Substitutions in a minibinder against a head-tail adaptor protein

The starting design is a 74-residue minibinder that lays two helices against a head-tail adaptor protein from Alphaproteobacteria.

Target sequence: MLNIGKLDRRITIERETEIVKPSGSVVKVWTPLATVWAEVLQQTASEFFTGYGEAETSTVIFRVRYRPGITTADRVSFNGTAYGIKEIKELGRRDALELRGEALKK

Starting binder sequence: GSEEEEFRRFAKETYRILRRALEEIEEEEEGGEEEELRQRIREALAARIASYAGFEDAPEEYDIEEIEREIEEE

A model of the two together, with the target as the first chain:
């Protein structure tokens, strides 16, 4: 169940855009798809499973109002960090989406 | 309305990102002419806008050259 009062963080969904260089080769550039309000639920499991106390990847759940067209090829930019979208779950009947993001390495 | 304003903001931001990326590439390789750079940006932006229509109401018509001029006048 999406709680509208908890949509208090701003995130940007991004998608790669292809550009053809003068040489004829292709470059992909991340460009905005939409900037929306989200509820951010941060989870970290890597420290528990590494055995060395090192954090590898943070998992974050982004809850947003329903929007069509978001894919697992897209990413979320939030607080200067990019999160690859690994899972998309529809809540209700076109009420909301949960985007499971994993932080991308530098 | 506010939807049209959001579309123009999206288009301008995307244009700026594409231009920056291409300018960095041109500095590392043989330089292209300014008009060729603009044409490649226009083509990339048009393709990106086409996918935008799958998310929100895009304007029925838009003028990429007008968007480009607005950016240059800012």
């Amino acid at each position: 169940m999406l709680n509208i009062g908890k949509l208090d963080r701003r995130i940007t969904i991004e998608r790669e855009t292809e550009i053809v260089k003068p040489s004829g080769s292709v470059v992909k550039v991340w460009t905005p798809l939409a900037t929306v309000w989200a509820e951010v639920l941060q989870q970290t499991a890597s420290e528990f499973f590494t055995g060395y106390g090192e954090a590898e990847t943070s998992t974050v759940i982004f809850r947003v109002r329903y929007r069509p067209g978001i894919t697992t090829a897209d990413r979320v930019s939030f607080n200067g960090t990019a999160y690859g979208i690994k899972e998309i779950k529809e809540l209700g009947r076109r009420d909301a989406l949960e985007l499971r993001g994993e932080a991308l390495k530098k | 309305g506010s939807e049209e304003e959001e579309f123009r903001r999206f288009a301008k931001e995307t244009y700026r990102i594409l231009r920056r990326a291409l300018e960095e590439i041109e500095e590392e390789e043989e330089g292209g002419e300014e008009e060729e750079l603009r044409q490649r940006i226009r083509e990339a932006l048009a393709a990106r806008i086409a996918s935008y229509a799958g998310f929100e109401d895009a304007p029925e018509e838009y003028d990429i050259e007008e968007i480009e001029r607005e950016i240059e006048e800012e």

Helix 1 of the binder follows the target's strands. Its Phe10, Glu13, Thr14 and Ile17 cover the stretch from target Thr31 to Leu33, its Leu18 and Leu22 meet target Ile19, and its Glu29 forms a salt bridge with target Lys21. From helix 2, Arg40 hydrogen-bonds to the backbone of target Val20, Arg48 lies against target Arg15 and Leu33, and Phe55 rests on target Leu33 and Ile70. All structures here come from modelling, and every effect on binding is a prediction drawn from them, not a measurement.

Round 1. L18K/E26Q/R48M is predicted to be strongly deleterious, and the starting design remains the running best. The variant has no reliable pose, so only its former contacts can guide interpretation. Binder Leu18 sat on target Thr17, Ile19 and Thr31, where burying a lysine would plausibly be costly. Arg48 also made contacts, however, so the cause is not isolated.

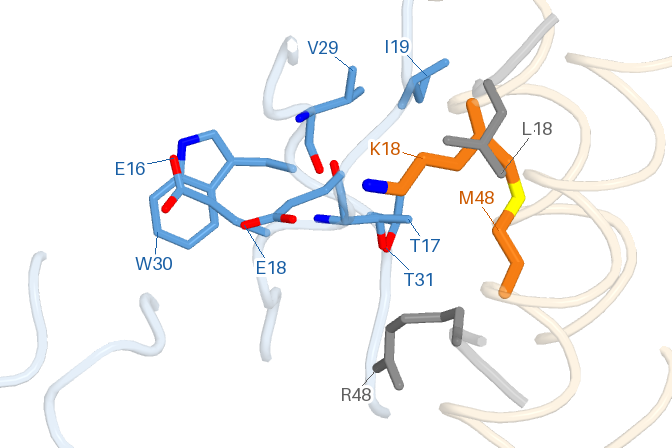
R48M and L18K overlaid on the earlier pose near target Thr17, Ile19 and Thr31, with old side chains gray, new ones orange and target residues blue. Throughout, dashed lines are the polar contacts of just the one model drawn; the text counts only contacts that most of the models share.

Round 2. S51T/F55R scores about level with the running best and is not kept. Binder Thr51 only grazes target Arg15 and Leu33. Arg55 gives up the phenylalanine's packing on target Leu33 and Ile70 and brings a positive charge near target Arg67, an unfavorable-looking exchange that the outcome does not reflect.

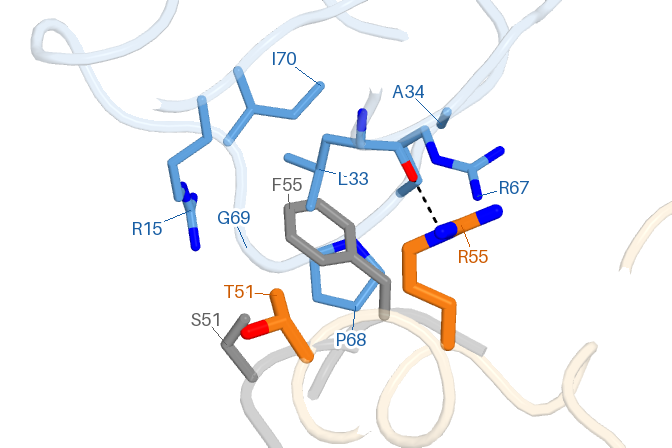
F55R and S51T beside target Arg15, Leu33, Arg67 and Ile70.

Round 3. With F10Y/L18R/E29D, predicted affinity falls sharply and no dependable pose emerges, so the variant is dropped. A charged residue again replaces binder Leu18 on its largely nonpolar patch. Tyr10 also adds a hydroxyl to the ring that covered target Pro32 and Leu33, and the shorter Asp29 may not reach target Lys21. Any of these could contribute.

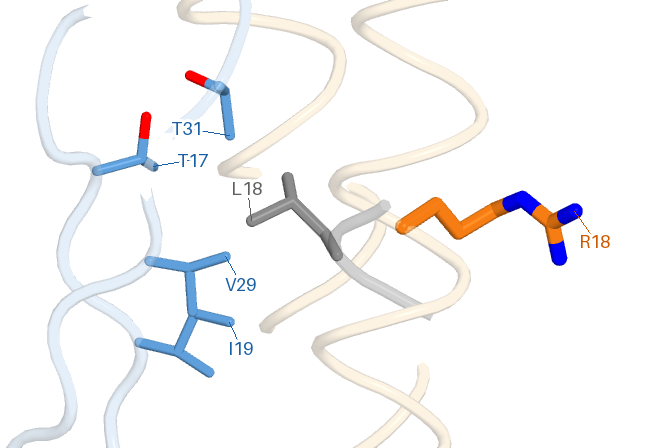
L18R overlaid on the earlier pose among target Thr17, Ile19, Val29 and Thr31.

Round 4. E24A/E56G is predicted to be neutral and is not retained. Binder position 24 has no persistent contact in either form, and Gly56 surrenders only a marginal approach to target Arg67. Although binder Glu36 now meets target Pro22, the interface seems to depend little on either removed glutamate.

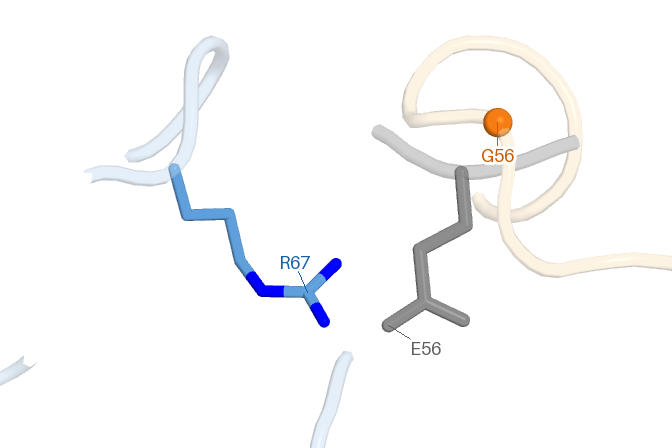
E56G near target Arg67.

Round 5. For E26A/G54E/F55L the predicted effect is positive, and this becomes the running best. Binder Leu55 keeps the contact with target Leu33, trades target Ile70 for Gly69, and forms a backbone hydrogen bond with target Arg67. Glu54 merely brushes target Pro68, Ala26 stays off the interface, and binder Glu29 gains a hydrogen bond to target Ser23. Leucine may fit this loop better than the rigid ring, though it is not tested alone.

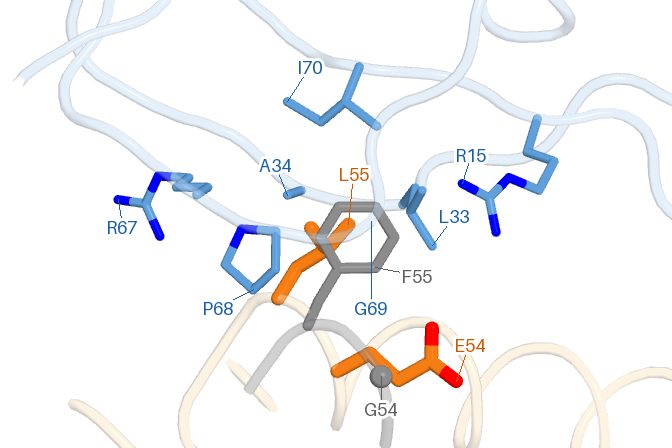
F55L and G54E beside target Leu33, Arg67, Pro68, Gly69 and Ile70.

Round 6. L18I/A47R scores below the running best and is discarded. Binder Ile18 retains target Ile19 but loses Thr17 and Thr31, and the bond from binder Glu29 to target Ser23 disappears. Arg47 adds a hydrogen bond to the backbone of target Glu18. The poorer reach of isoleucine, which branches close to the backbone, may outweigh that gain.

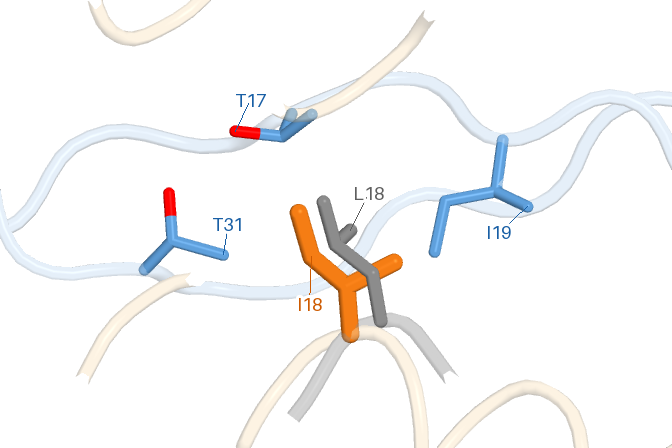
L18I beside target Thr17, Ile19 and Thr31.

Round 7. F10Y/I17G is predicted to be very harmful, yields no trustworthy pose, and is set aside. Both binder positions lay against target Pro32. Glycine removes the side chain that also covered target Thr31 and tends to destabilize a helix, while tyrosine makes the aromatic contact more polar. Their effects cannot be separated here.

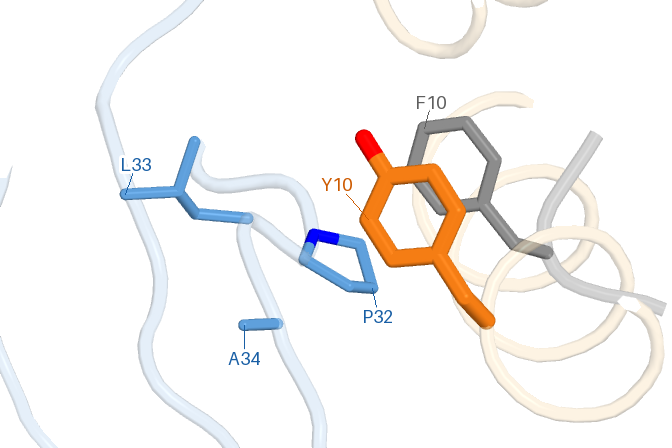
F10Y near target Pro32, Leu33 and Ala34.

Round 8. R48H/Y52K leaves predicted affinity essentially unchanged, and the running best stands. Binder Arg48 had been hydrogen-bonding to target Glu16 and Thr17 while sitting close to the like charge of target Arg15. His48 bonds instead to target Thr31 and the Pro32 backbone, and Lys52 to the backbone of target Leu33. Binder Glu54 gains a salt bridge with target Arg15 as Glu56 loses one with target Arg67, so gains and losses may cancel.

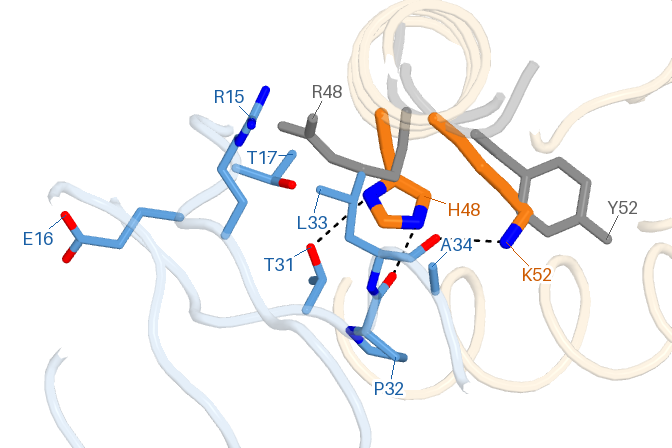
R48H and Y52K among target Arg15, Thr17, Thr31, Pro32 and Leu33.

Round 9. L22M/R48A raises predicted affinity greatly and is carried forward. Binder Met22 meets target Ile19 as leucine did, while Ala48 makes only light contact with target Thr17 and Thr31. The repulsion from target Arg15 is gone, and that arginine pairs with binder Glu54. Since the histidine variant achieved this too without a predicted gain, alanine's small size or the methionine may also matter.

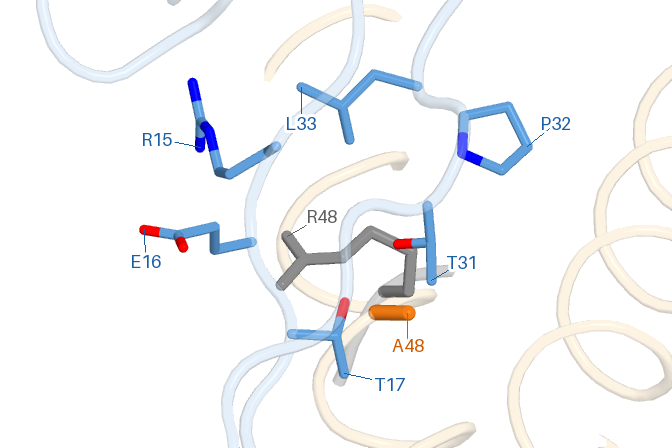
R48A beside target Arg15, Glu16, Thr17 and Thr31.

Round 10. S2P/G31V/E56G is predicted to be harmless but no improvement, and is not adopted. Binder Val31 gives its loop a nonpolar contact with target Pro22, which glycine scarcely reached. Gly56 forfeits packing on target Ala34 and a salt bridge with target Arg67, possibly offsetting this. Pro2 makes no lasting contact.

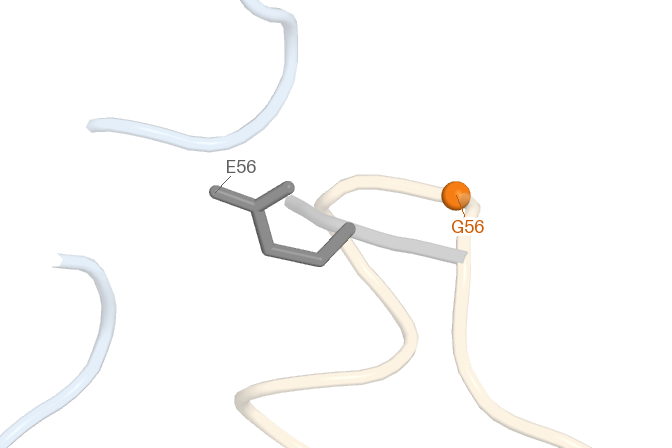
E56G, with the old binder overlaid on the new pose and no target residue near enough to draw.

Round 11. The predicted effect of A44L/Y52E is strongly negative, with no credible pose, and the running best is unchanged. Binder Ala44 sat just against target Thr17, Glu18 and Ile19, where there may be no room for leucine. Glu52 also puts a charge beside nonpolar target Leu33, although a lysine there was tolerated in round 8.

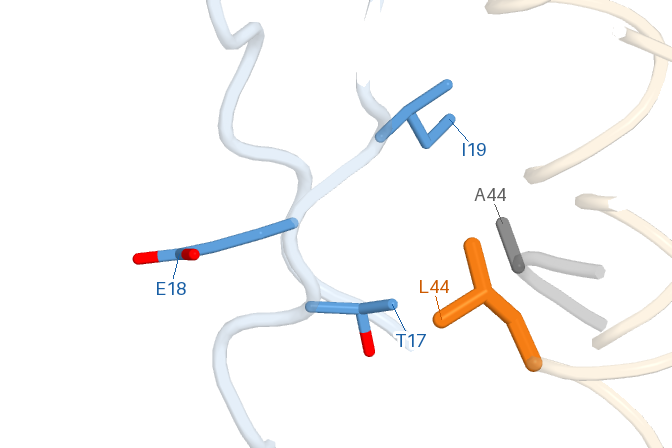
A44L beside target Thr17, Glu18 and Ile19.

Round 12. G31V/A47R/E56G scores above the running best and replaces it. Binder Val31 and Gly56 behave as in round 10, while Arg47 reaches the backbone of target Glu18, which alanine could not. Binder Glu29 also regains target Ser23. The comparison points to Arg47 as the useful addition, though Pro2 is absent too, and suggests that Ile18 was the liability in round 6.

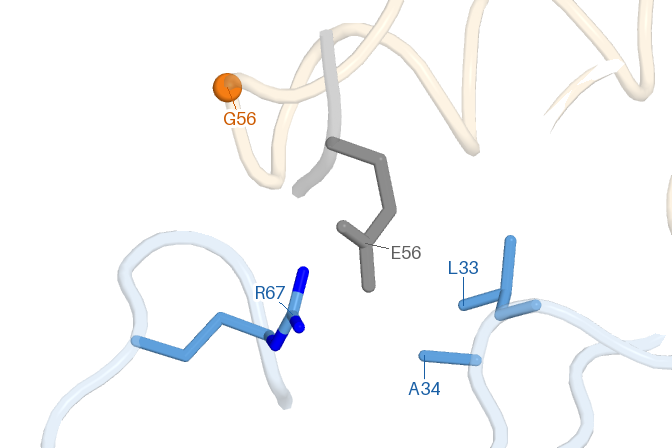
E56G near target Leu33, Ala34 and Arg67.

Round 13. Under F10Y/R47K/Y52L, predicted affinity falls steeply, and the variant is rejected. Binder Lys47 loses the arginine's hydrogen bond to target Glu18, while Leu52 still contacts target Leu33. Tyr10 keeps its packing and adds a bond to the backbone of target Pro32. These contacts hardly explain so large a drop. Every variant carrying Tyr10 has fared badly, but always alongside other substitutions.

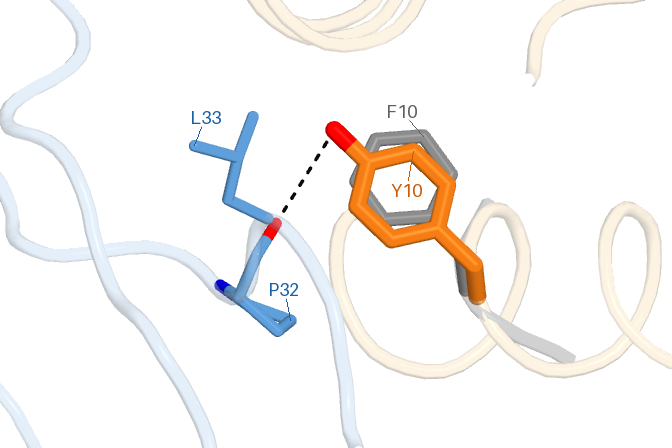
F10Y against target Pro32 and Leu33.

Round 14. I17V/E54W is predicted to be deleterious and is not kept. Binder Trp54 spreads over target Arg15, Leu33, Pro68 and Gly69, but sacrifices the salt bridge with Arg15, and neighboring binder Leu55 loses target Leu33. Val17 still covers target Thr31 and also meets Pro32. Broader contact apparently does not replace the charge pair.

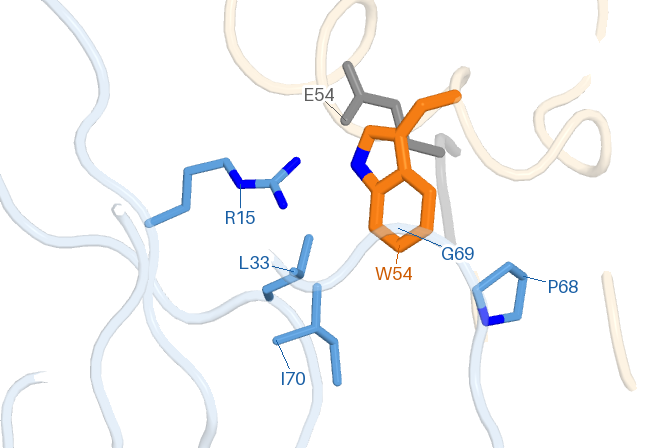
E54W among target Arg15, Leu33, Pro68 and Gly69.

Round 15. A21I/E29A scores far below the running best, which is retained. Binder Ala29 abandons both the salt bridge with target Lys21 and the hydrogen bond to target Ser23. Ile21 adds target Ile19 to its contact with Val29, but nearby binder Leu18 and Ile25 lose target Thr17 and Val27, respectively. The missing polar anchor is a likely cause, perhaps compounded by crowding.

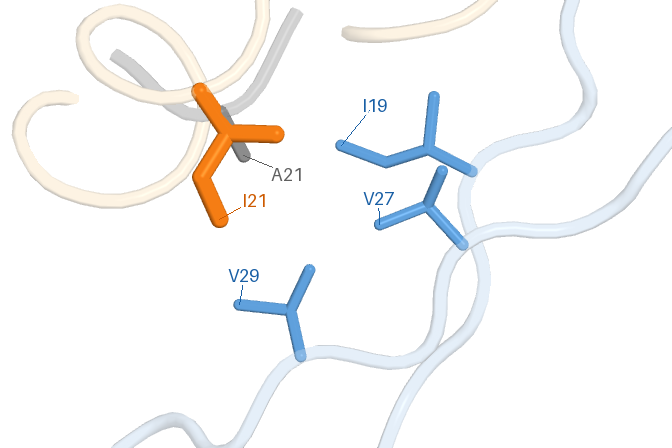
A21I beside target Ile19, Val27 and Val29.

Round 16. A21V/V31L makes little difference to predicted affinity and is passed over. Binder Val21 reaches target Ile19 and Val29, as isoleucine did, while Leu31 sits more loosely on target Pro22 than valine. Modest extra bulk at position 21 thus seems tolerable, which shifts suspicion in round 15 toward the loss of binder Glu29.

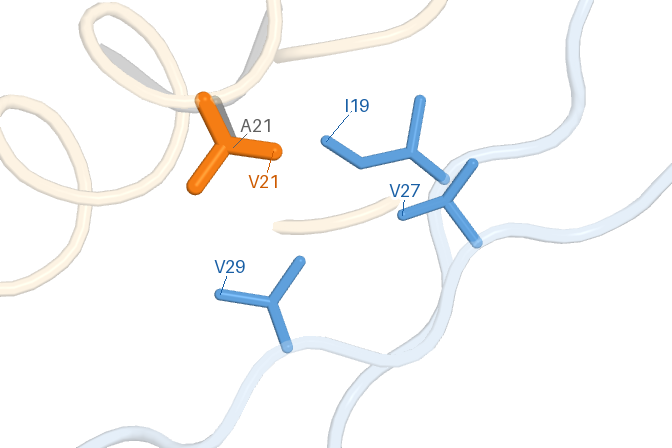
A21V beside target Ile19, Val27 and Val29.

Round 17. T14S/D57Q is predicted to be beneficial and becomes the running best. Binder Ser14 stays on target Thr31, while Gln57 exchanges a salt bridge with target Arg67 for a hydrogen bond to the backbone of target Leu33. Helix 1 adjusts, with Ile17, Leu18 and Ile25 picking up target Pro32, Val29 and Ile19, respectively, as some other contacts lapse. Either the smaller serine or the new bond could be responsible.

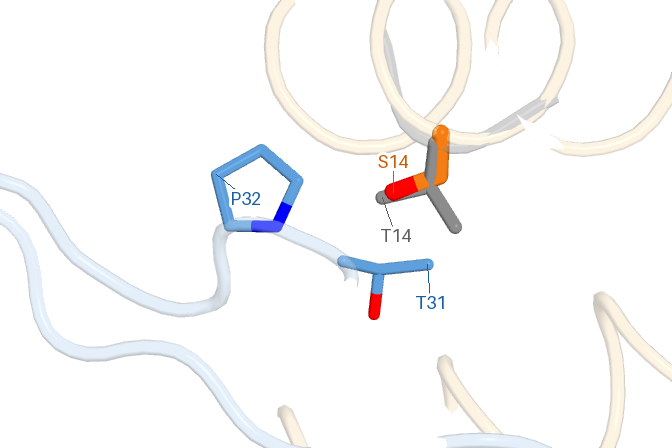
T14S beside target Thr31 and Pro32.

Round 18. With R40V/L55V/Q57D, predicted affinity falls, and the substitutions are not kept. Binder Val40 still touches target Pro22 but cannot reproduce the arginine's hydrogen bonds to the backbone of target Val20 and Lys21. Val55 no longer reaches target Ile13, and Asp57 loses the bond to target Leu33 without recovering its salt bridge. Long side chains appear useful at these positions, at least collectively.

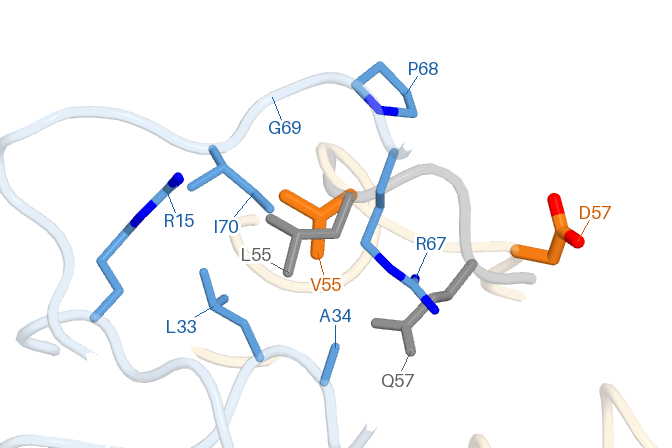
L55V and Q57D near target Leu33, Arg67 and Gly69.

Round 19. Y52F/E54L is predicted to be markedly harmful and is not carried forward. Binder Phe52 rests on target Leu33 just as tyrosine did, whereas Leu54 only skims target Arg15 and cannot pair with its charge. As in round 14, a nonpolar residue in place of Glu54 accompanies a predicted loss, although the missing tyrosine hydroxyl may contribute.

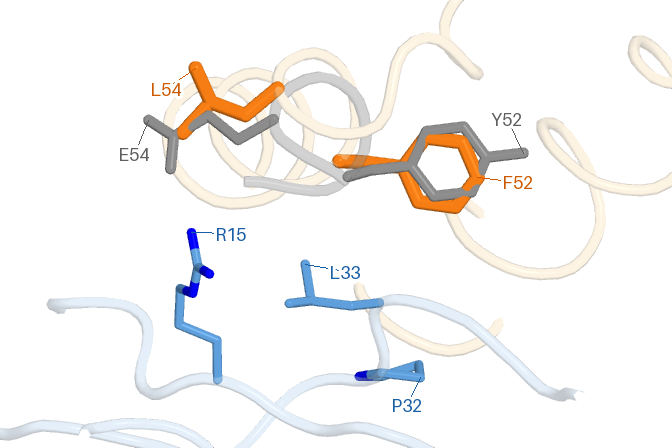
E54L and Y52F near target Arg15, Pro32 and Leu33.

The best design overall is that of round 17. It carries T14S/L22M/E26A/G31V/A47R/R48A/G54E/F55L/E56G/D57Q, has a confidently modelled interface, and scores far above the start in predicted binding.

Final binder sequence: GSEEEEFRRFAKESYRILRRAMEEIAEEEEVGEEEELRQRIREALARAIASYAELGQAPEEYDIEEIEREIEEE

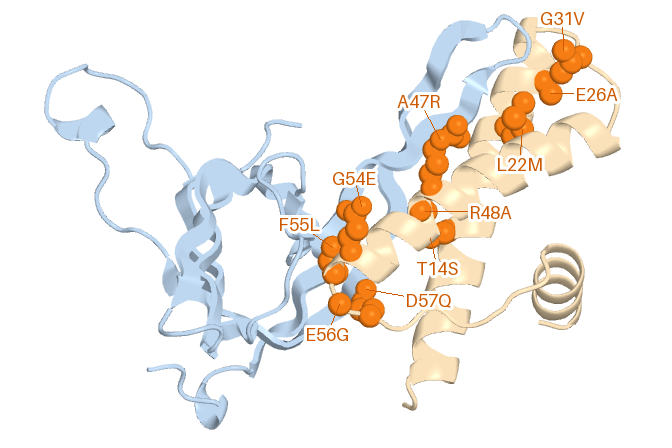
The final complex, with the target pale blue, the binder pale orange and side chains that differ from the start as orange spheres.

Against this target, the predictions favor a nonpolar core bordered by specific polar contacts, although substitutions were always combined and single assignments remain inferences. The core uses binder Phe10 and Ile17 on target Pro32 and Leu33, Leu18 and Ile25 around target Ile19, Met22 and Val31 at target Pro22, and Tyr52 and Leu55 on target Leu33. At its edges, the predictions favor glutamates at binder positions 29 and 54, facing target Lys21 and Arg15. They also favor long hydrogen-bond donors for the target's exposed backbone: binder Arg40 at target Val20 and Lys21, Arg47 at target Glu18, and Gln57 at target Leu33. Where helix 2 passes close to target Thr17, at positions 44 and 48, alanine is preferred.

The predictions argue against charge or isoleucine at binder position 18, glycine at 17, added bulk at 44, a positive charge at 48 beside target Arg15 and, less certainly, tyrosine at 10. Above all, they disfavor trading the charge pairs or backbone hydrogen bonds at the edges for nonpolar side chains, even ones that touch more of the target.